# Side-chain changes in a minibinder against a stress-response A/B barrel protein

The target is a stress-response A/B barrel domain-containing protein.

Target sequence: MKALDKKFVHVVNFYLKPGLSQEDVLRFEAGVSSLHTIDEIKIFNVGKPAITDRPVIDKSYSYCLLCVFNDITAHDIYQVHPVHLHFIETCKQYWDNVVIFDSETI

Starting binder sequence: HHESGLSPAEYAEHERQEARHMRTLAPLQKRLAALRRRIERLEDMMENGDGKGDPRVEREFERKMRQYKQTQRDIRAVVRKIKALLRRMAGYEI

In silico complex, binder last:
Amino acid sequence: MKALDKKFVHVVNFYLKPGLSQEDVLRFEAGVSSLHTIDEIKIFNVGKPAITDRPVIDKSYSYCLLCVFNDITAHDIYQVHPVHLHFIETCKQYWDNVVIFDSETI
Amino acid sequence: HHESGLSPAEYAEHERQEARHMRTLAPLQKRLAALRRRIERLEDMMENGDGKGDPRVEREFERKMRQYKQTQRDIRAVVRKIKALLRRMAGYEI
């Protein structure tokens, strides 16, 4: 393993407000999807709970955002990136809360 | 405790400070990217070719690693200042 190959994995589970219109849901999806344009993100995915059904699987969230960065510094830069800030500003009205799991390569 | 609102003058000052920190961040990002490329080349030299076992290559690698880690700390400090300003400007509870 290379000395600087400590990936930083950022997972955000969004809990959207109940009763959002279809238009509001589409605006959220477009907003969270726009994050893929941020150069610091090396792997990007947005999904809904999968159809898996084992008891240990948590399916309570609305959307799961996965961002993999080359290191914690790339994640720091993402946090203040203008595209990320714009997403928060325009879309935070659509969720009640988030649950975040941040991890680094062992 | 603190009110969430800033006066127009205070808000304008926070925006100027944010812009200054954003301008500081860009050259640090470029420096970090350049250091990463150099470190990767040095690692490759130490694994393969004429640089294998060469203590001069190993010393340069360690020097660049120290510079990389310092640059990471500098970036983190700037990001923390930007985040603090963004919380104040957004009116988040203090």

All structures and outcomes here come from comparing computer predictions of the interface, not from measurements.

## Ile75Lys

Binder Ile75, in helix 2, rests against target Thr73 and Ile77. Would one anticipate the Ile75Lys candidate to bind less well than the starting design?

Result: Yes, far weaker binding is predicted, and the start remains the best design so far. The candidate cannot be placed reliably on the target; burying a charge is a plausible cause.

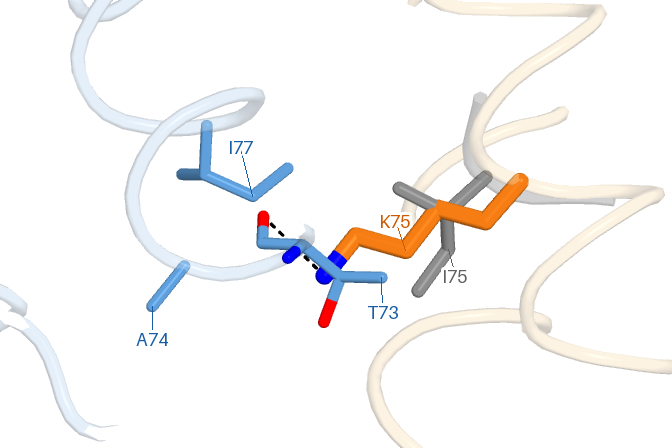
Ile75Lys near target Thr73 and Ile77, with the old side chain gray, the new one orange and target residues blue. These views use one predicted model apiece and draw its polar contacts as dashes; the text follows the consensus of the predictions, so the two can differ.

## Val79Asn

Binder Val79, in helix 2, sits against target Asp76 and Val80. How does Val79Asn compare with the best design so far in predicted affinity?

Result: It falls far short, and no dependable binding arrangement emerges. A polar amide probably substitutes poorly for valine's compact, nonpolar surface.

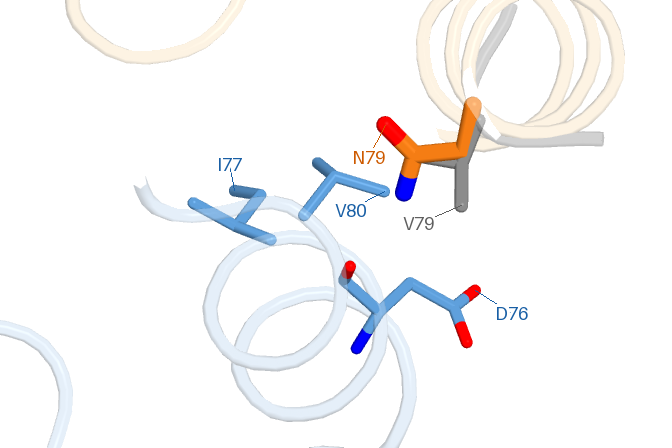
Val79Asn beside target Asp76, Ile77 and Val80.

## Gln72Lys

Binder Gln72, in helix 2, hydrogen-bonds to target Thr73. Is the Gln72Lys candidate a weaker or stronger predicted partner?

Result: Apparently neither, and it is not kept. Lysine touches target Thr73 and forms a salt bridge with target Asp71, while binder Arg36 loses its own bridge to that residue. The exchange may cancel out.

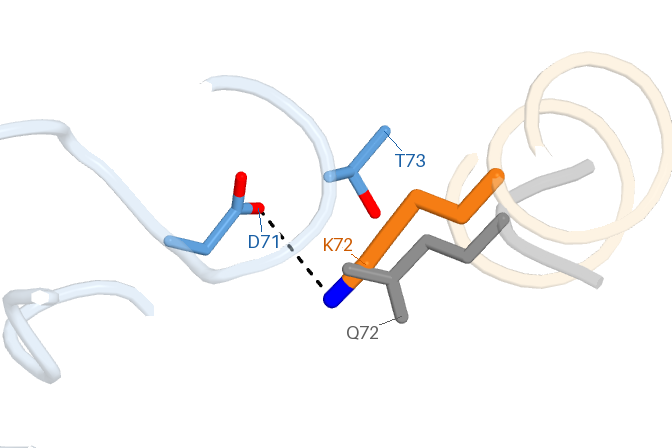
Gln72Lys with target Asp71 and Thr73.

## Val79Tyr

Tyrosine replaces binder Val79, which contacts target Asp76 and Val80. Can Val79Tyr be regarded as beneficial for engaging the target?

Result: No, it is predicted to be detrimental. Tyrosine meets the same residues, so the contacts alone offer no explanation. Its ring may be too bulky here.

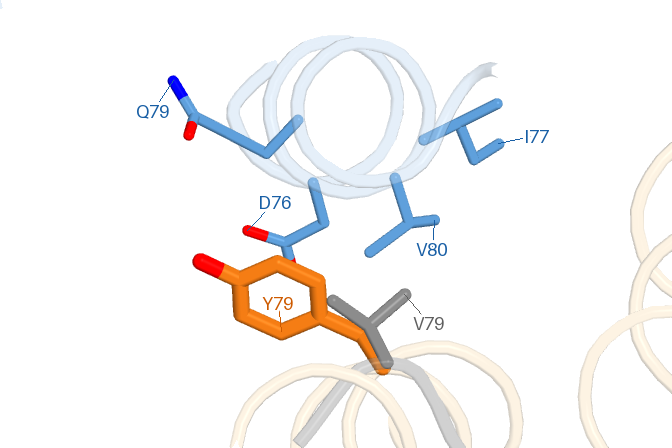
Val79Tyr among target Asp76, Ile77, Gln79 and Val80.

## Phe61Arg

Binder Phe61, in helix 2, only grazes target Ala3. Should Phe61Arg go into affinity maturation?

Result: It is optional and is left out; predicted binding seems unaffected. Arginine finds no lasting partner, and binder Glu43 and Met65 lose contact with target Ala3, suggesting that this edge contributes little.

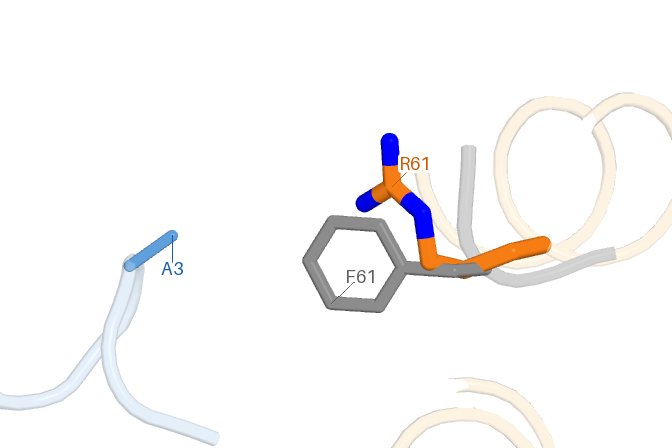
Phe61Arg near target Ala3.

## Met22Gln

Binder Met22, in helix 1, lies against target Val80. Would one anticipate weaker binding from Met22Gln?

Result: No, better binding is predicted, and the change is carried forward. Glutamine hydrogen-bonds to the backbone of target Val80 and touches target Pro82. Its amide can donate a hydrogen bond where methionine cannot, which probably explains the gain.

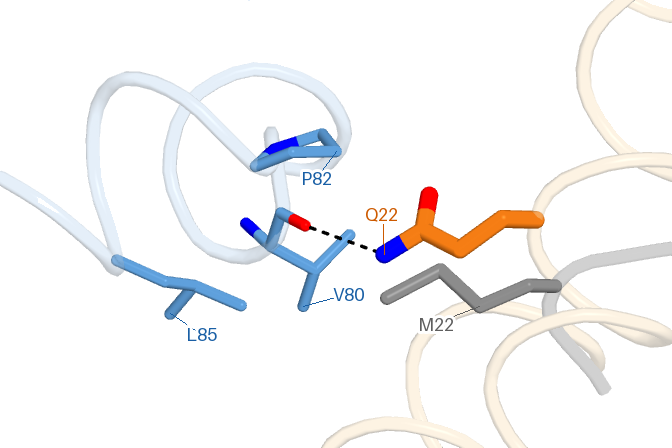
Met22Gln with target Val80, Pro82 and Leu85.

## Asp44Ala

In the best design so far, helix 1 residue Asp44 forms a salt bridge with target Lys2. How does Asp44Ala compare in predicted affinity?

Result: It matches that design closely and is not kept. Alanine makes no stable contact, so the lost bridge seems worth little, as is common for charge pairs exposed to water.

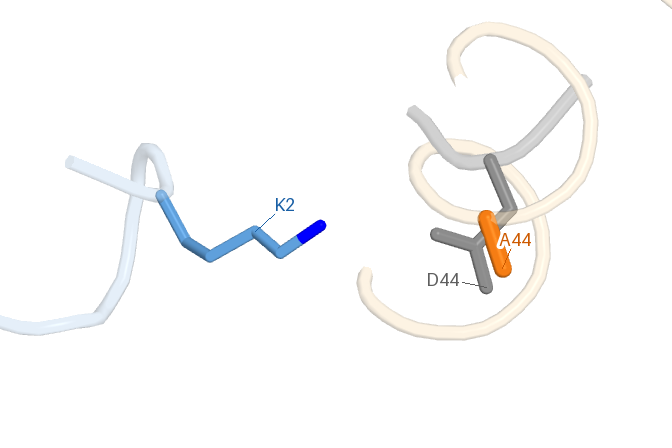
Asp44Ala near target Lys2.

## Glu47Asp

Binder Glu47, in helix 1, also pairs with target Lys2. Is the Glu47Asp candidate a weaker or stronger predicted partner?

Result: Apparently neither, so glutamate stays. The shorter aspartate hardly reaches target Lys2, again suggesting that a single bridge there is dispensable.

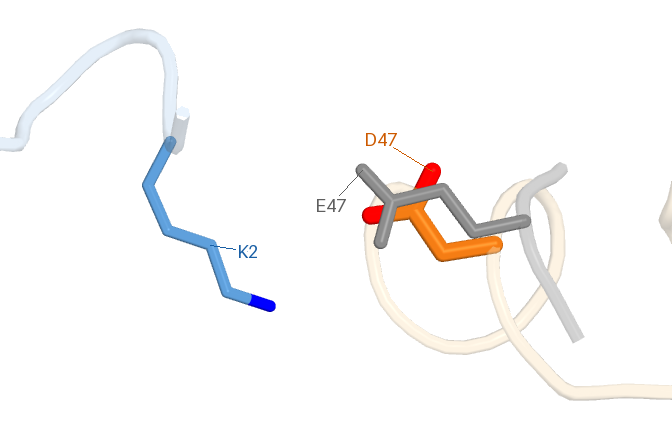
Glu47Asp beside target Lys2.

## Gln29Arg

Binder Gln29, in helix 1, hydrogen-bonds to target Glu40 and leans on target Ile77. Can Gln29Arg be regarded as beneficial?

Result: Yes, it improves predicted binding and joins Met22Gln in the best design so far. Arginine still meets target Ile77 and now forms a salt bridge with target Glu40, the likely source of the gain. Elsewhere, target Asp71 trades its bridge to binder Arg36 for a hydrogen bond with binder Gln72.

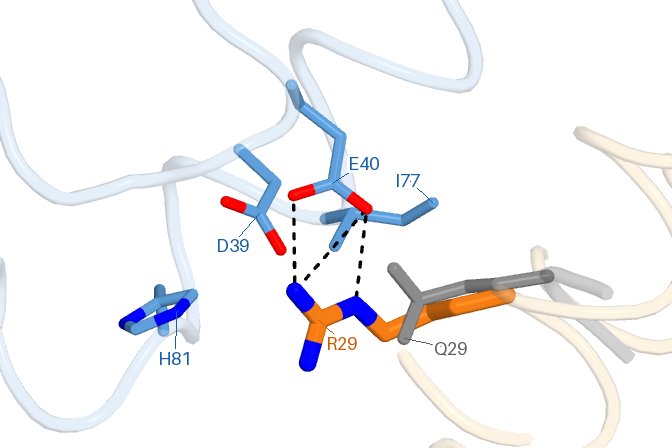
Gln29Arg among target Asp39, Glu40, Ile77 and His81.

## Tyr92Pro

Binder Tyr92, in the C-terminal loop, has no lasting target contact at this stage. Should Tyr92Pro go into affinity maturation?

Result: It is optional, with predicted binding about the same, and tyrosine stays. Proline does not engage the target either, which probably explains the indifference.

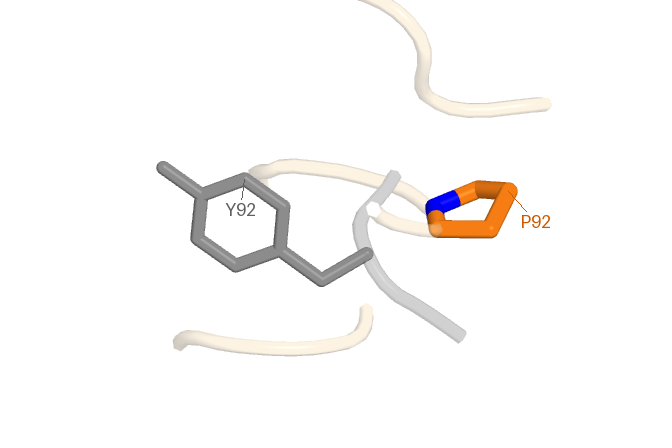
Tyr92Pro, with no target residue close enough to draw.

## Tyr68Phe

Binder Tyr68, in helix 2, rests on target Leu4 and hydrogen-bonds to target Asp71. Would one anticipate weaker binding from Tyr68Phe?

Result: No, comparable binding is predicted, and the change is set aside. The ring still meets target Leu4. Target Asp71 loses its hydrogen bonds to the hydroxyl and to binder Gln72, but a restored bridge with binder Arg36 may compensate.

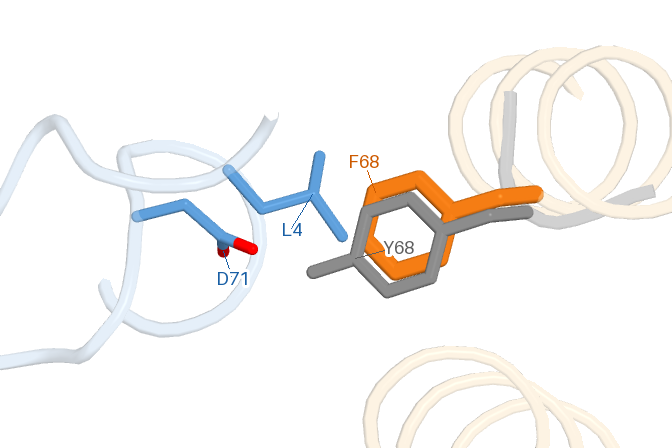
Tyr68Phe with target Leu4 and Asp71.

## Gly91Ile

Binder Gly91, in the C-terminal loop, makes no consistent target contact. How does Gly91Ile compare with the best design so far in predicted affinity?

Result: It outperforms that design and is carried forward. Isoleucine itself only brushes target Leu85, but binder Tyr92 now hydrogen-bonds to target Trp95. Binder Ile94 also meets target Phe14 and hydrogen-bonds through its backbone to target Gln79. Replacing flexible glycine may settle the tail against the target.

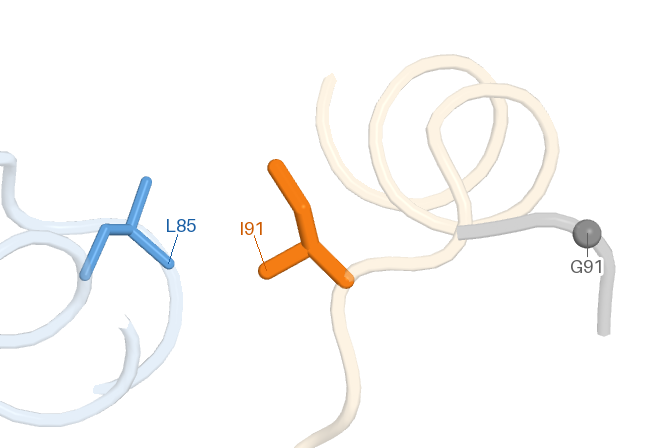
Gly91Ile near target Leu85, with the old binder laid onto the new pose.

## Asp44Glu

Binder Asp44 now only skims target Lys2. Is the Asp44Glu candidate a weaker or stronger predicted partner?

Result: Apparently neither, so aspartate stays. Despite its longer reach, glutamate holds no target contact, consistent with a peripheral position.

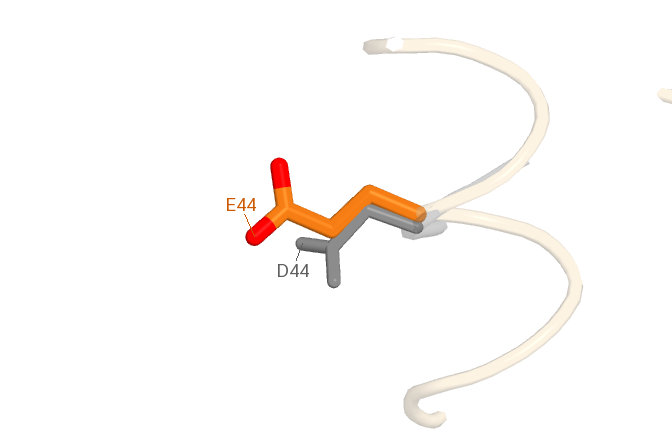
Asp44Glu, with no target residue near enough to show.

## Lys83Thr

Binder Lys83, in helix 2, lies against target Val80. Can Lys83Thr be regarded as beneficial?

Result: No, it is predicted to be inconsequential and is not kept. Threonine scarcely reaches target Val80, and binder Tyr92 loses contacts with target Lys92 and Trp95. New packing of binder Leu86 on target Val80, and of binder Glu93 on target Gln79, may offset this.

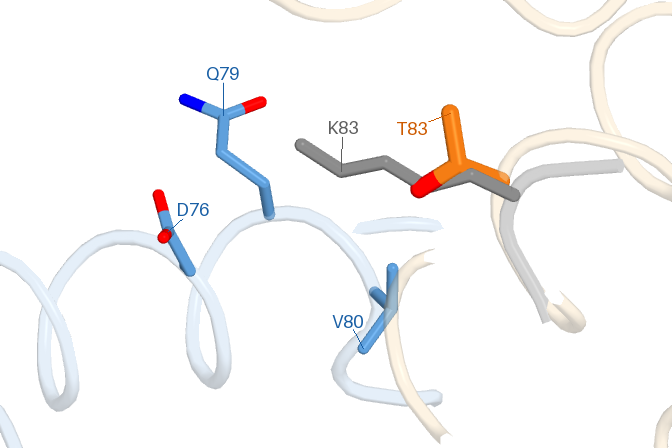
Lys83Thr beside target Asp76, Gln79 and Val80.

## Ile75Lys in the updated binder

Binder Ile75 still contacts target Thr73 and Ile77. With Met22Gln, Gln29Arg and Gly91Ile in place, should Ile75Lys go into affinity maturation?

Result: No, it severely undermines predicted binding. Lysine keeps both contacts and even forms a salt bridge with target Asp76, but binder Val79 loses its contact with that residue. The bridge probably cannot repay the cost of removing water from a charge at a packed site.

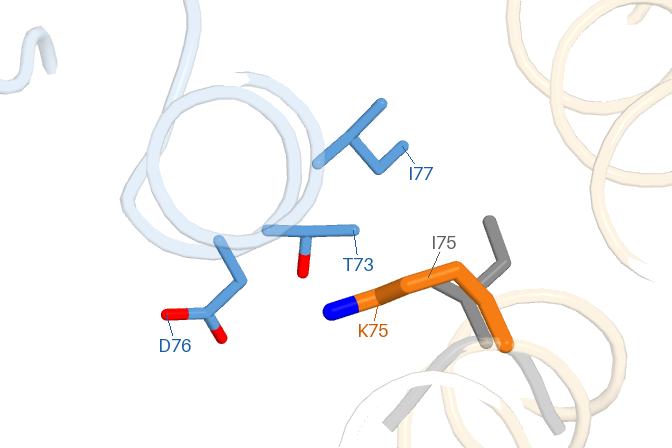
Ile75Lys with target Thr73, Asp76 and Ile77.

## Glu43Thr

Binder Glu43, in helix 1, touches target Lys2 and hydrogen-bonds to the backbone of target Ala3. Would one anticipate weaker binding from Glu43Thr?

Result: No, similar binding is predicted, and glutamate stays. Threonine gives up both contacts, further suggesting that the target's N-terminal tip matters little.

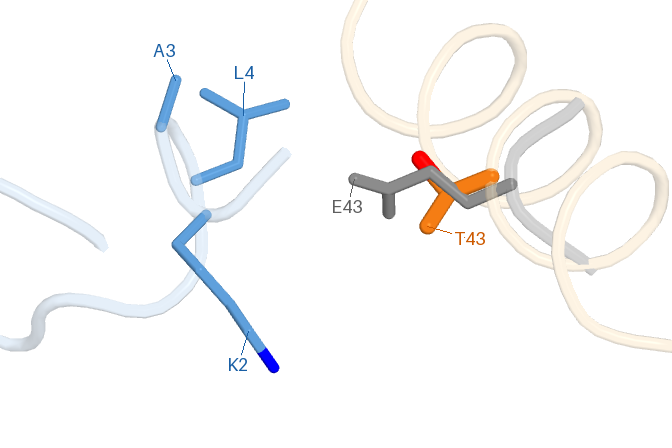
Glu43Thr near target Lys2, Ala3 and Leu4.

## Ile39Trp

Binder Ile39, in helix 1, nestles against target Leu4. How does Ile39Trp compare with the best design so far in predicted affinity?

Result: It falls far short. The binder shifts, and tryptophan instead meets target Asp71, Thr73, Ala74 and Ile77. Binder Gln22 loses its contacts with target Val80 and Pro82, and binder Arg29 its bridge to target Glu40. The large ring probably cannot fit the original arrangement.

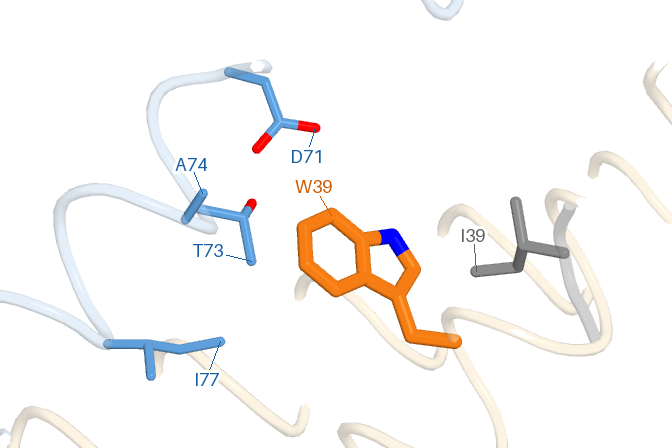
Ile39Trp with target Asp71, Thr73, Ala74 and Ile77, the old binder laid onto the new pose.

## Ile82Lys

Binder Ile82, in helix 2, presses on target Val80. Is the Ile82Lys candidate a weaker or stronger predicted partner?

Result: Much weaker, it appears. Lysine still touches target Val80, but binder Gln22 loses its hydrogen bond to that residue's backbone. A charge likely suits this nonpolar patch poorly and disturbs its neighbors.

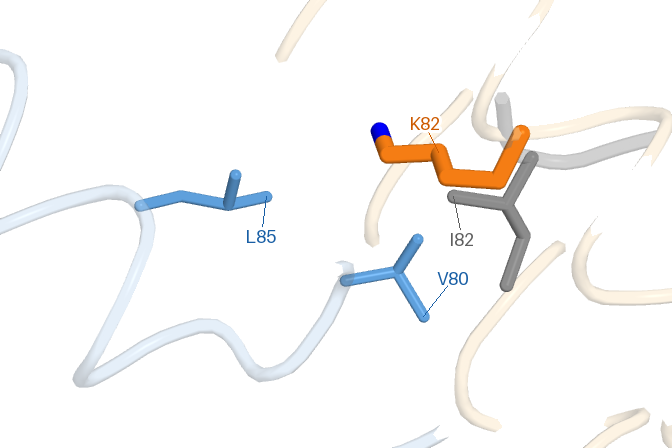
Ile82Lys beside target Val80 and Leu85.

## Arg36Glu

Binder Arg36, in helix 1, touches target Leu4 and Asn70, hydrogen-bonds to the leucine's backbone and lies near the like charge of target Lys7. Can Arg36Glu be regarded as beneficial?

Result: No, it is predicted to be inconsequential and is not kept. Glutamate still touches target Leu4 but hydrogen-bonds to target Asn70 instead. Relief from charge repulsion may balance the lost backbone bond, though contacts also shift elsewhere.

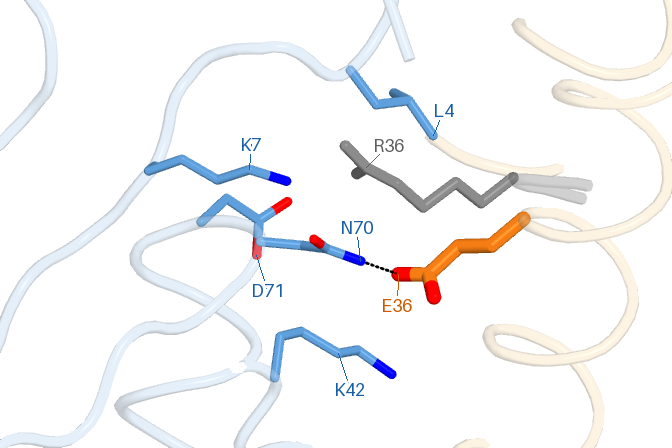
Arg36Glu among target Leu4, Lys7, Asn70 and Asp71.

## What the predictions favor

The best design overall carries Met22Gln, Gln29Arg and Gly91Ile. Its interface is modelled with confidence, and it is predicted to bind far better than the start.

Final binder sequence: HHESGLSPAEYAEHERQEARHQRTLAPLRKRLAALRRRIERLEDMMENGDGKGDPRVEREFERKMRQYKQTQRDIRAVVRKIKALLRRMAIYEI

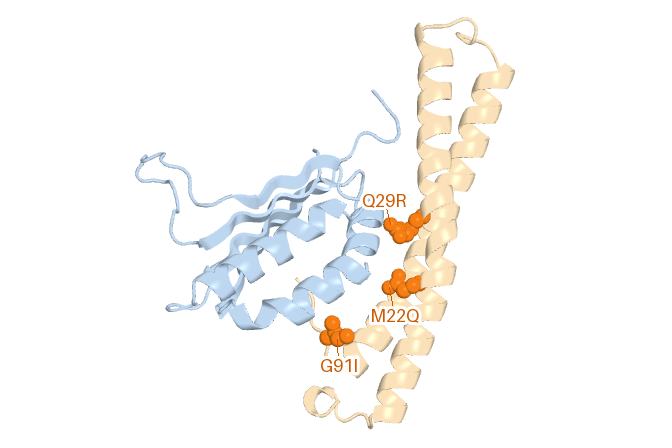
The final complex, with the target pale blue, the binder pale orange and side chains that differ from the start as orange spheres.

The predictions favor branched, nonpolar side chains of modest size at the heart of the interface. Binder Ile39 meets target Leu4, while binder Ile75, Val79 and Ile82 follow the target helix from Thr73 to Val80. Around this core, they favor a hydrogen-bond donor at binder position 22 for the backbone of target Val80, and a long, positive side chain at binder position 29 for target Glu40.

In the binder's tail, isoleucine is preferred to glycine at position 91, probably because it helps binder Ile94 reach target Phe14, Phe87, Ile88 and Trp95. Contacts made by binder Tyr92 look less important, since some candidates lose them at no predicted cost. Binder positions 36, 43, 44, 47, 61, 68, 72 and 83 each tolerate the single changes tried.

The predictions argue against lysine at binder positions 75 and 82, a polar amide or bulky ring at 79, and tryptophan at 39. A close nonpolar fit at these positions appears to count for more than extra size or an added salt bridge.